# Reading a nanobody interface with an anti-sigma factor antagonist

The starting design is a nanobody that rests two loops, CDR1 and CDR3, against an anti-sigma factor antagonist from Streptomyces. None of these binders has been made or assayed; all structures and outcomes are computed.

Target sequence: MSENRTTSGPRPAPSEGGGTTVVALDGEIDMLSVDALAQRLDALTAGPRPDLVLDLRPATFIDCSGLGVLCRARNRTLARRGRLRLVAESTSFARLLRLSGLGGVFEVHRKLP

Starting design: QVQLVESGGGLVQAGDSLRLACAASGITGSFYDIGWFRQAPGKEREYIARIRLSGGETYYADSVKGRYTISRDNAKNTAYLQMNSLKPEDTANYYCAASLVFYDDDVEEFYDYWGQGTQVTVSS

Predicted structure:
Amino acid sequence: MSENRTTSGPRPAPSEGGGTTVVALDGEIDMLSVDALAQRLDALTAGPRPDLVLDLRPATFIDCSGLGVLCRARNRTLARRGRLRLVAESTSFARLLRLSGLGGVFEVHRKLP
Amino acid sequence: QVQLVESGGGLVQAGDSLRLACAASGITGSFYDIGWFRQAPGKEREYIARIRLSGGETYYADSVKGRYTISRDNAKNTAYLQMNSLKPEDTANYYCAASLVFYDDDVEEFYDYWGQGTQVTVSS
């Protein structure tokens, strides 16, 4: 019974003030789009202790090149003692992680933390 | 490729304790939950406990709260269910399950991987 948990209105969103950055990734995350995404995530993981949430719920598709960009962001975040969290509602994403040998590698949540 | 193996079941008397283990293999990292379920003959499967391997956070159903304790050994990718003060109504097949997605605050949880189960029988 938690499916309508909006944070709009008077509640503050997780934002720069709390140190957590939330980025929504929409559409297809594949070879055509990953260069721009990688550049953006490199910038967001360049500082000390990055705290990043990637919301994949608006994404319609992600392939191996997209996973590679996520792995790069994870590695950069860990090297800087930060935290990377993913948000995904689809069991398809969990399956993709399993099939790619990445089970348990990403911190994945059903909803925004 | 992912496998979950339960162990530690058996026949015990009411009031005894028993410790179940769930060994996970084929999961690369520690961001996953292990849940315990039980199913008595003729009844629906009951969700009883969960532990998050990465942080050790736990959950217990009211039916077992205070009597059962779940713990972890991340070096072995294993979760343990310590069951104390066992009662005949605890007689069931006990299953462990794993999820790669965290269902914080969500009452509906889906577990992708399941063990084969281990029988616990508590005689009066």

Residues are numbered sequentially along each chain, without an antibody scheme. In CDR1, binder residues T28 to F31 hydrogen-bond to the backbone of a target loop at G101, G103 and G104. In CDR3, V101 to D104 lie along target residues E107 to R110, while L100, D112 and Y113 gather around R98 on a target helix. Each mutant is compared with the parent sequence, the best design so far.

## Where the loops meet the target backbone

Binder D104 hydrogen-bonds to target H109. What happens with the shorter, uncharged side chain of D104S?

Prediction: The mutant scores far below the parent sequence. The pose shifts, with serine touching target H109 and making a backbone hydrogen bond to V108. These contacts do not explain so large a loss.

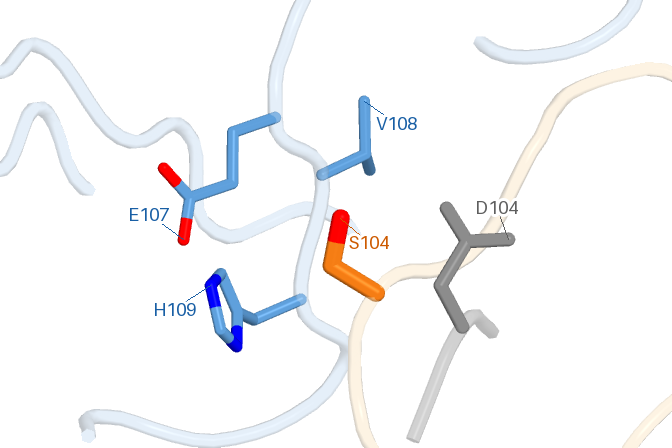
D104S near target E107, V108 and H109, with the old binder overlaid on the new pose (old side chain gray, new orange, target blue). Only one of the repeated predictions is pictured each time, with dashes for its possible hydrogen bonds; some don't hold up in repeat predictions, and the text doesn't count them.

Binder F31 bonds to the backbone of target G104 and lies against G104 through E107. How does F31R fare here?

Prediction: Binding is predicted to be much weaker, and no reliable pose emerges. Although target E107 is acidic, this surface probably suits a flat ring more than a flexible, charged chain.

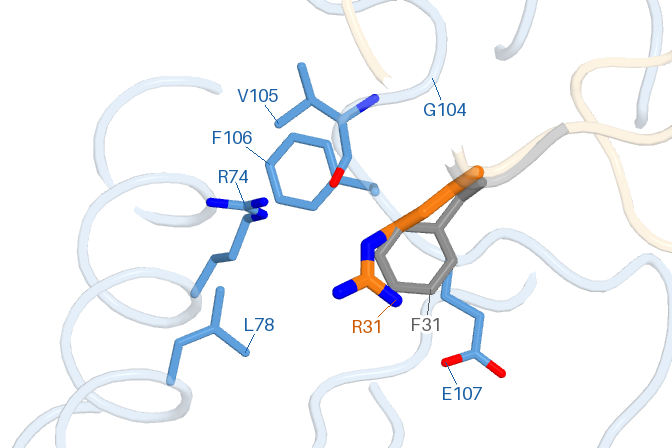
F31R with target R74, L78 and G104 to E107.

Binder G29 shares a backbone hydrogen bond with target G103. What does adding a side chain through G29Q do?

Prediction: The change is predicted to diminish binding greatly, leaving the binder's placement uncertain. The loop may need glycine's small size or its unusual backbone angles.

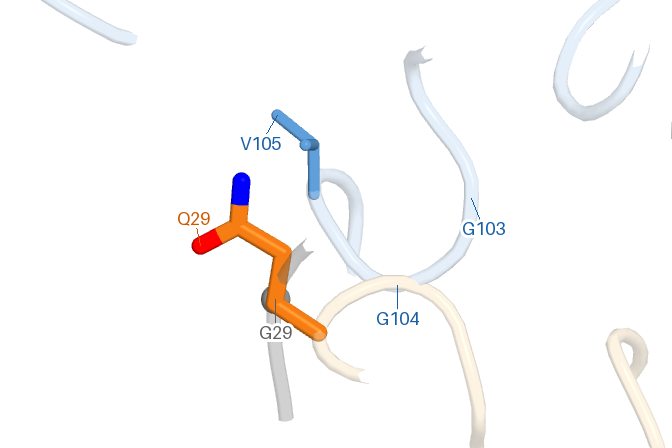
G29Q overlaid on the parent pose, beside target G103, G104 and V105.

## The helix and its neighboring loops

Binder Y113 leans on target R98 and hydrogen-bonds to it. What follows from Y113D?

Prediction: The modelled interaction gets stronger, and this mutant becomes the parent sequence. Aspartate forms a salt bridge with R98, so charge pairing probably more than repays the loss of the ring.

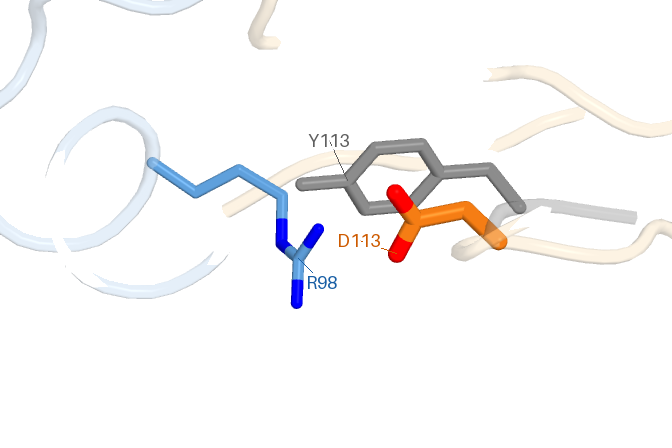
Y113D beside target R98.

Binder F31 touches target G104, F106 and E107. Binder F102 covers E107 and H109 and pairs with the backbone of V108 and R110, while binder Y103 rests on R110. What if F31H/F102S/Y103L replaces all three?

Prediction: This mutant is far inferior by the score. Histidine and leucine keep their predecessors' partners, but serine loses target E107 and the backbone bond to R110, and CDR1 contacts rearrange. Removing the F102 ring may matter, though its effect is not isolated.

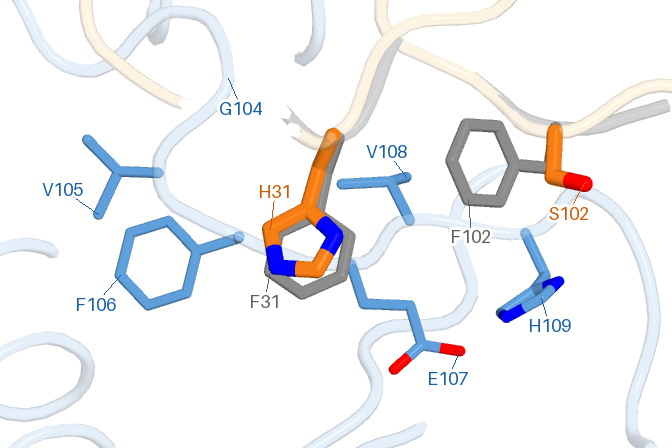
F31H and F102S along target G104 to H109.

Binder T28 bonds to target G101 and G103 and touches V105. Binder L100 sits against A94, R98 and G103, and binder D112 forms a salt bridge with R98. How does trimming them with T28S/L100V/D112S turn out?

Prediction: The mutant is predicted to bind more weakly. Valine keeps the same partners, but S28 loses target V105, S112 trades the salt bridge for a hydrogen bond, and binder G29 loses its backbone bond. Any of these could contribute.

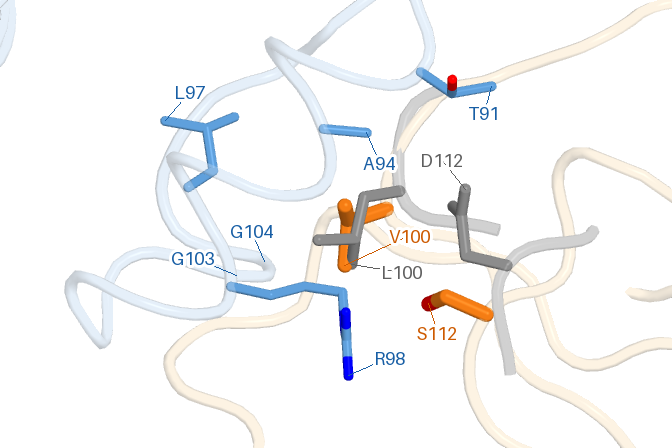
L100V and D112S near target A94, R98 and G103.

Consider binder L100 alone, against target A94, R98 and G103. What does the polar change L100N bring?

Prediction: It scores below the parent sequence. Asparagine hydrogen-bonds to the backbone of target A94 and G103, but binder T28 exchanges its usual contacts for a bond to G104. The new bonds may not repay the cost of stripping water from an amide and disturbing CDR1.

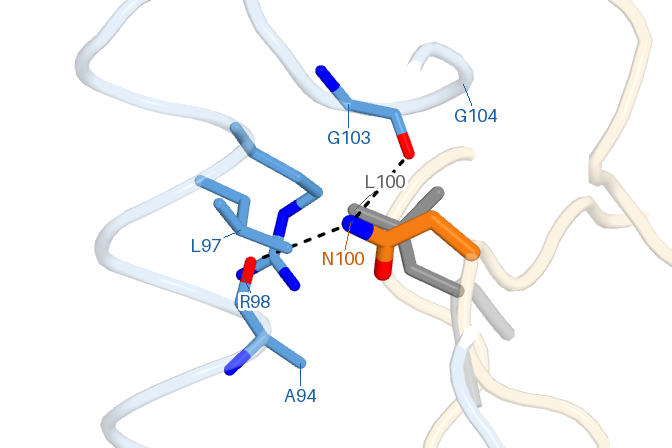
L100N among target A94, L97, R98, G103 and G104.

## Across the CDR1 and CDR3 footprint

Binder F31 lies on target G104, F106 and E107, binder V101 meets V108 to R110, and binder D104 now only grazes H109. What is the effect of the chemically modest F31L/V101I/D104E?

Prediction: The modelled interaction gets much weaker. Leucine keeps the same partners and isoleucine adds target A94, but glutamate finds no lasting contact and binder F102 loses its backbone bond to R110. A poorer fit along this segment is plausible, though no single change can be blamed.

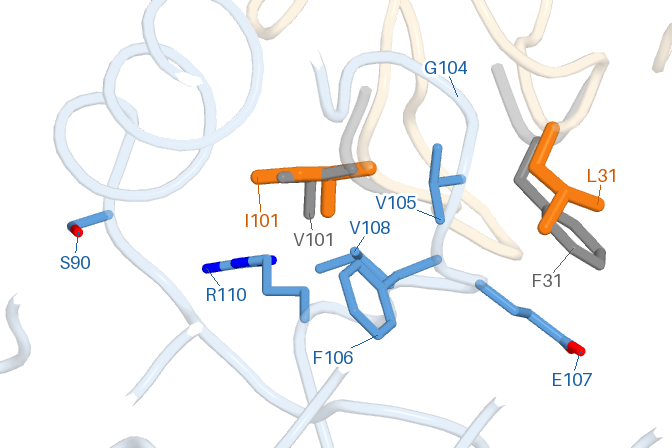
V101I and F31L with target S90, G104 to V108, and R110.

Binder T28 contacts target G101, G103 and V105, binder V101 meets V108 to R110, and binder F110 touches T91. Where does T28N/V101R/F110W land?

Prediction: It scores far below the parent sequence. Arginine reaches the backbone of target E89 but leaves H109 and R110, asparagine loses V105, and tryptophan merely brushes R110. Binder G29 also loses its bond, suggesting that both loops are disturbed.

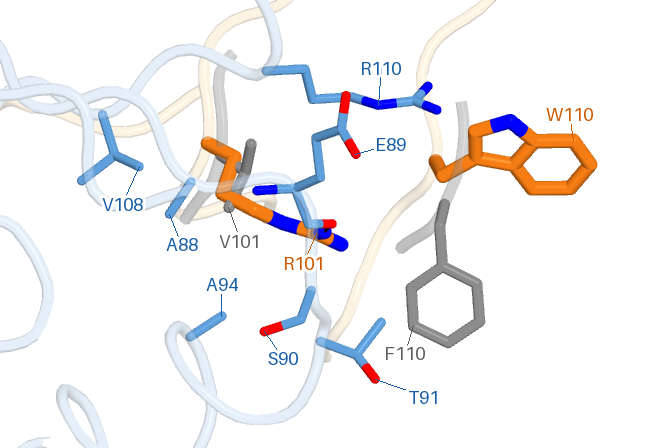
V101R and F110W near target E89, T91, A94, V108 and R110.

Binder I27 and G29 both contact target G103, while binder F102 lies along E107 to R110. What comes of I27F/G29A/F102I?

Prediction: These changes are predicted to diminish binding sharply, and the complex has no dependable arrangement. Losing glycine is a suspect, given G29Q, but the other changes could also contribute.

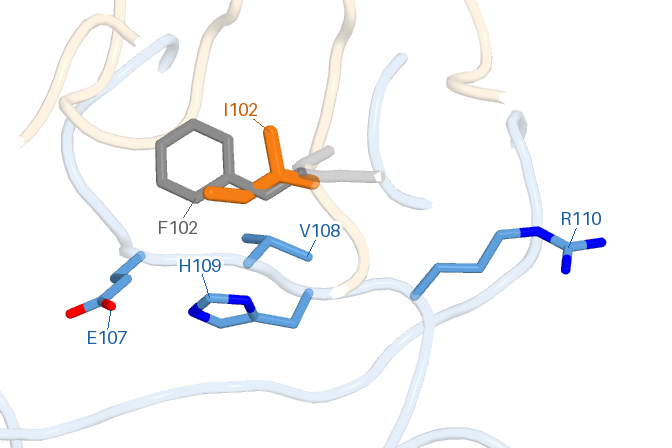
F102I overlaid on the parent pose, along target E107 to R110.

Return to binder G29 and its backbone bond with target G103. Does hydrophobic G29L behave differently from polar G29Q?

Prediction: It too is far inferior by the score, with no trustworthy pose. Similar results from such different side chains suggest that space or backbone shape is the constraint.

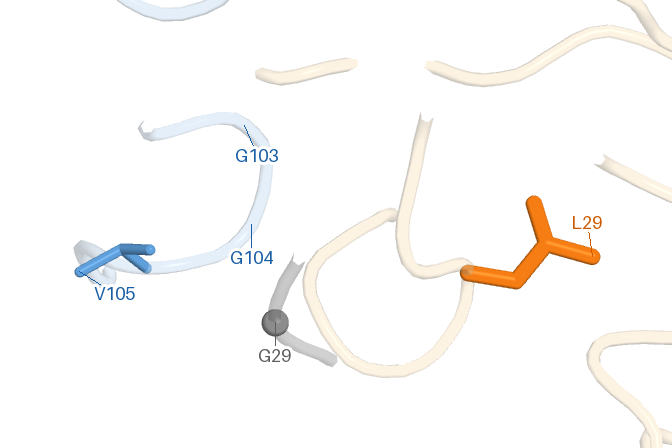
G29L overlaid on the parent pose, beside target G103, G104 and V105.

Binder Y103 rests against target R110. What happens when Y103N swaps its ring for a small amide?

Prediction: The mutant scores about level with the parent sequence, which is retained. Asparagine still touches R110, so the ring appears dispensable. Elsewhere, binder D105 gains a salt bridge to target K111 and binder F110 reaches target R110, while binder L100 loses A94.

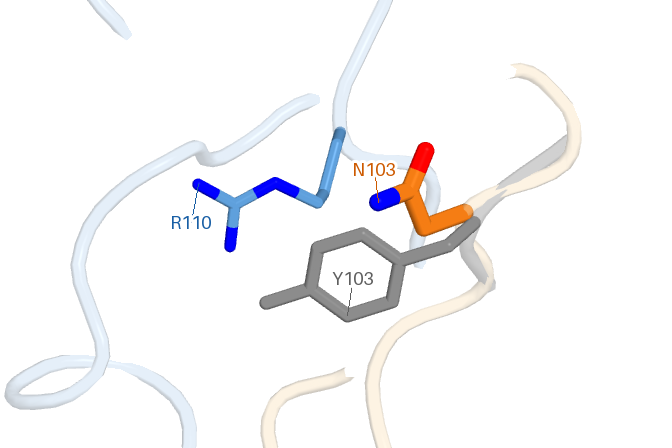
Y103N beside target R110.

Binder G29 bonds to target G103, binder F110 touches T91, and binder D113 pairs with R98. How does G29H/F110L/D113S compare?

Prediction: Much weaker binding is expected, and the binder cannot be placed with confidence. This fits the earlier glycine replacements and says little about the other two positions.

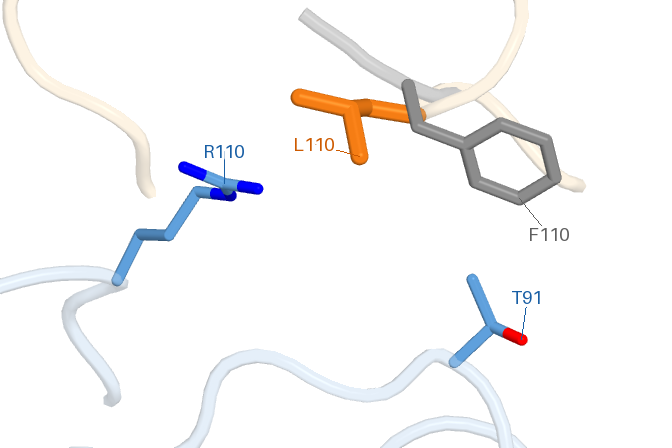
F110L overlaid on the parent pose, near target T91 and R110.

Binder G29 meets target G103, and binder F102 and Y103 together cover E107 to R110. What if G29F/F102W/Y103V redistributes the aromatic bulk?

Prediction: The mutant scores far below the parent sequence and has no settled pose. Replacing glycine could be enough to explain this, so tryptophan and valine cannot be judged separately.

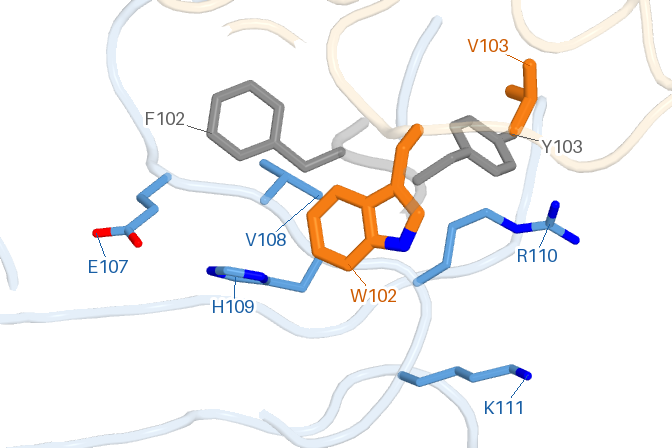
F102W and Y103V along target E107 to K111.

Binder S30 makes a backbone hydrogen bond with target G104. Does the extra methyl group of S30T matter?

Prediction: The modelled interaction is essentially unchanged, and the parent sequence keeps serine. Threonine makes the same bond, probably because that contact involves only main-chain atoms.

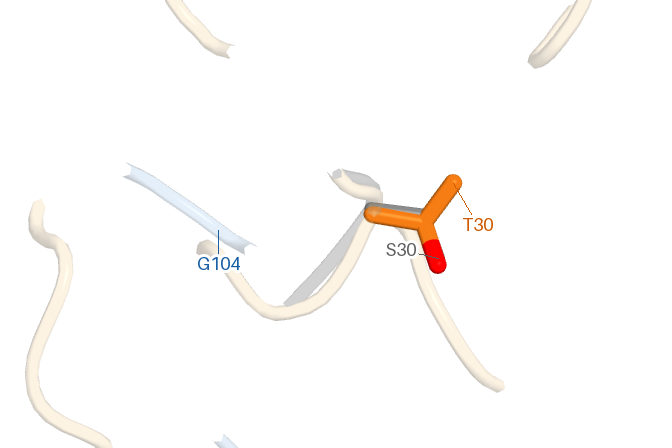
S30T beside target G104.

## CDR3 around target T91 and R110

Binder Y103 rests on target R110, binder E109 has no lasting partner, and binder D113 forms a salt bridge with R98. What is the net effect of Y103N/E109Y/D113G?

Prediction: The mutant is predicted to bind more tightly and becomes the parent sequence. Asparagine hydrogen-bonds to target R110, tyrosine lies against T91 and R110, and binder D105 pairs with K111. Glycine gives up the salt bridge, and binder L100 loses target A94. Since Y103N alone is neutral, the new tyrosine packing is a plausible source of the gain, but it is never tried separately.

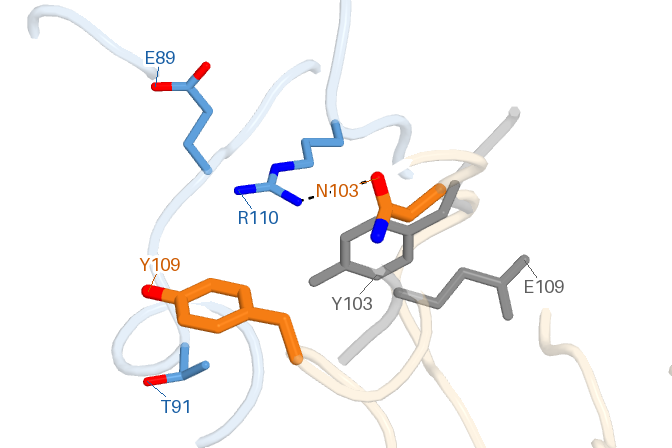
Y103N and E109Y near target E89, T91 and R110.

Binder V101 meets target V108 to R110. Binder Y109 and F110 now share T91 and R110, with F110 also reaching E89. What does V101F/Y109E/F110D do to this cluster?

Prediction: The modelled interaction gets far weaker, with no convincing pose. Two acids in place of rings probably remove packing near the acidic target E89, and phenylalanine may crowd the space that valine fills.

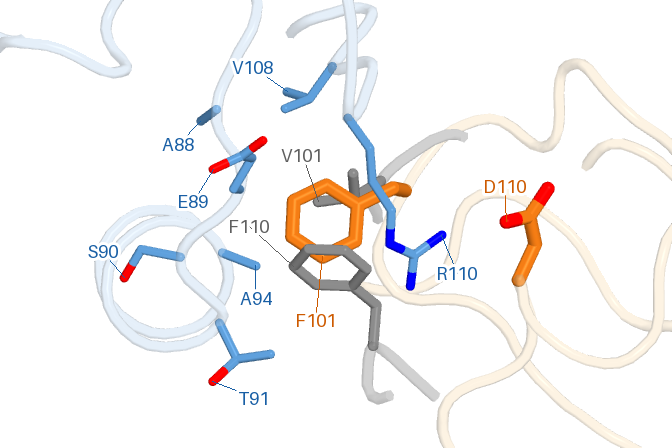
V101F and F110D near target E89, T91, A94, V108 and R110.

Binder F102 lies along target E107 to R110, binder D105 bonds to R110 and K111, and binder F110 touches E89, T91 and R110. How does F102I/D105E/F110I fare?

Prediction: It is far inferior by the score. Glutamate keeps the K111 salt bridge, but all three positions lose target R110. Binder I102 also loses E107, and I110 loses E89. Branched chains may cover this surface less well than rings, although the changes are not separated.

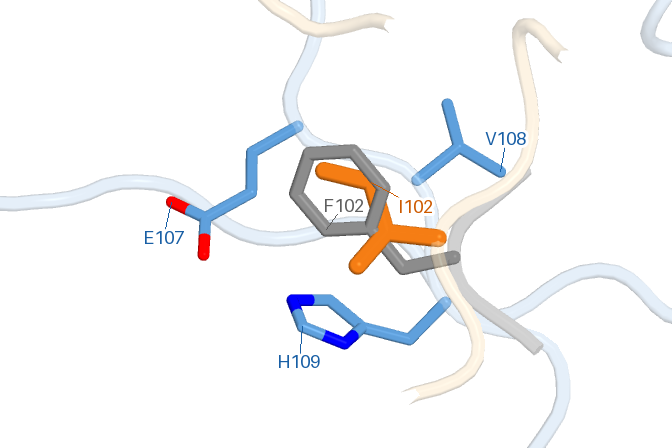
F102I beside target E107, V108 and H109.

## The whole interface

The best design overall carries Y103N/E109Y/Y113G relative to the start, with position 113 passing through aspartate on the way. It scores far above the starting design, and its interface is predicted with confidence.

Final design: QVQLVESGGGLVQAGDSLRLACAASGITGSFYDIGWFRQAPGKEREYIARIRLSGGETYYADSVKGRYTISRDNAKNTAYLQMNSLKPEDTANYYCAASLVFNDDDVEYFYDGWGQGTQVTVSS

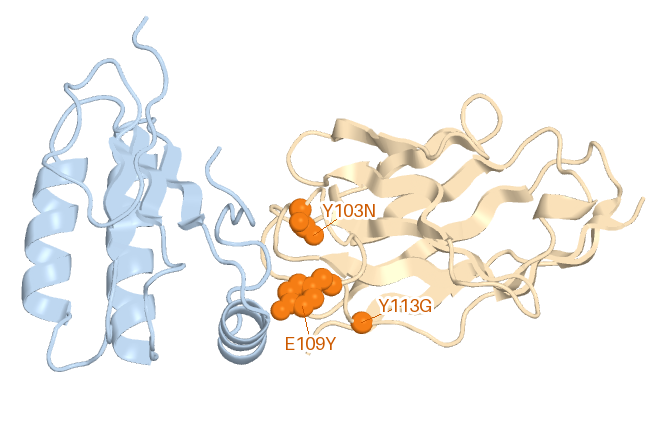
The final complex, with the target pale blue, the binder pale orange and side chains that differ from the start as orange spheres.

In CDR1, the predictions favor a backbone that pairs closely with target G101, G103 and G104. Keep glycine at binder position 29, since every mutant replacing it loses a reliable pose. Position 30 accepts serine or threonine. T28 and F31 are the best-supported choices at their positions, although T28 is only replaced alongside other changes.

At the helix, they favor a hydrophobic side chain such as leucine at binder position 100, with D112 retained against target R98. An acid at 113 is superior to tyrosine by the score, yet the best design does without it.

Along target E107 to K111, they favor compact V101, aromatic F102 with its backbone bonds to V108 and R110, and acidic D105 facing K111. Binder position 103 can be a small amide, while rings at 109 and 110 cover target T91 and R110. Most of these CDR3 preferences are inferred from combined changes.

The predictions argue against any side chain at binder position 29, arginine at 31, asparagine at 100, serine at 104, and combinations that cost position 102 its backbone bond to target R110.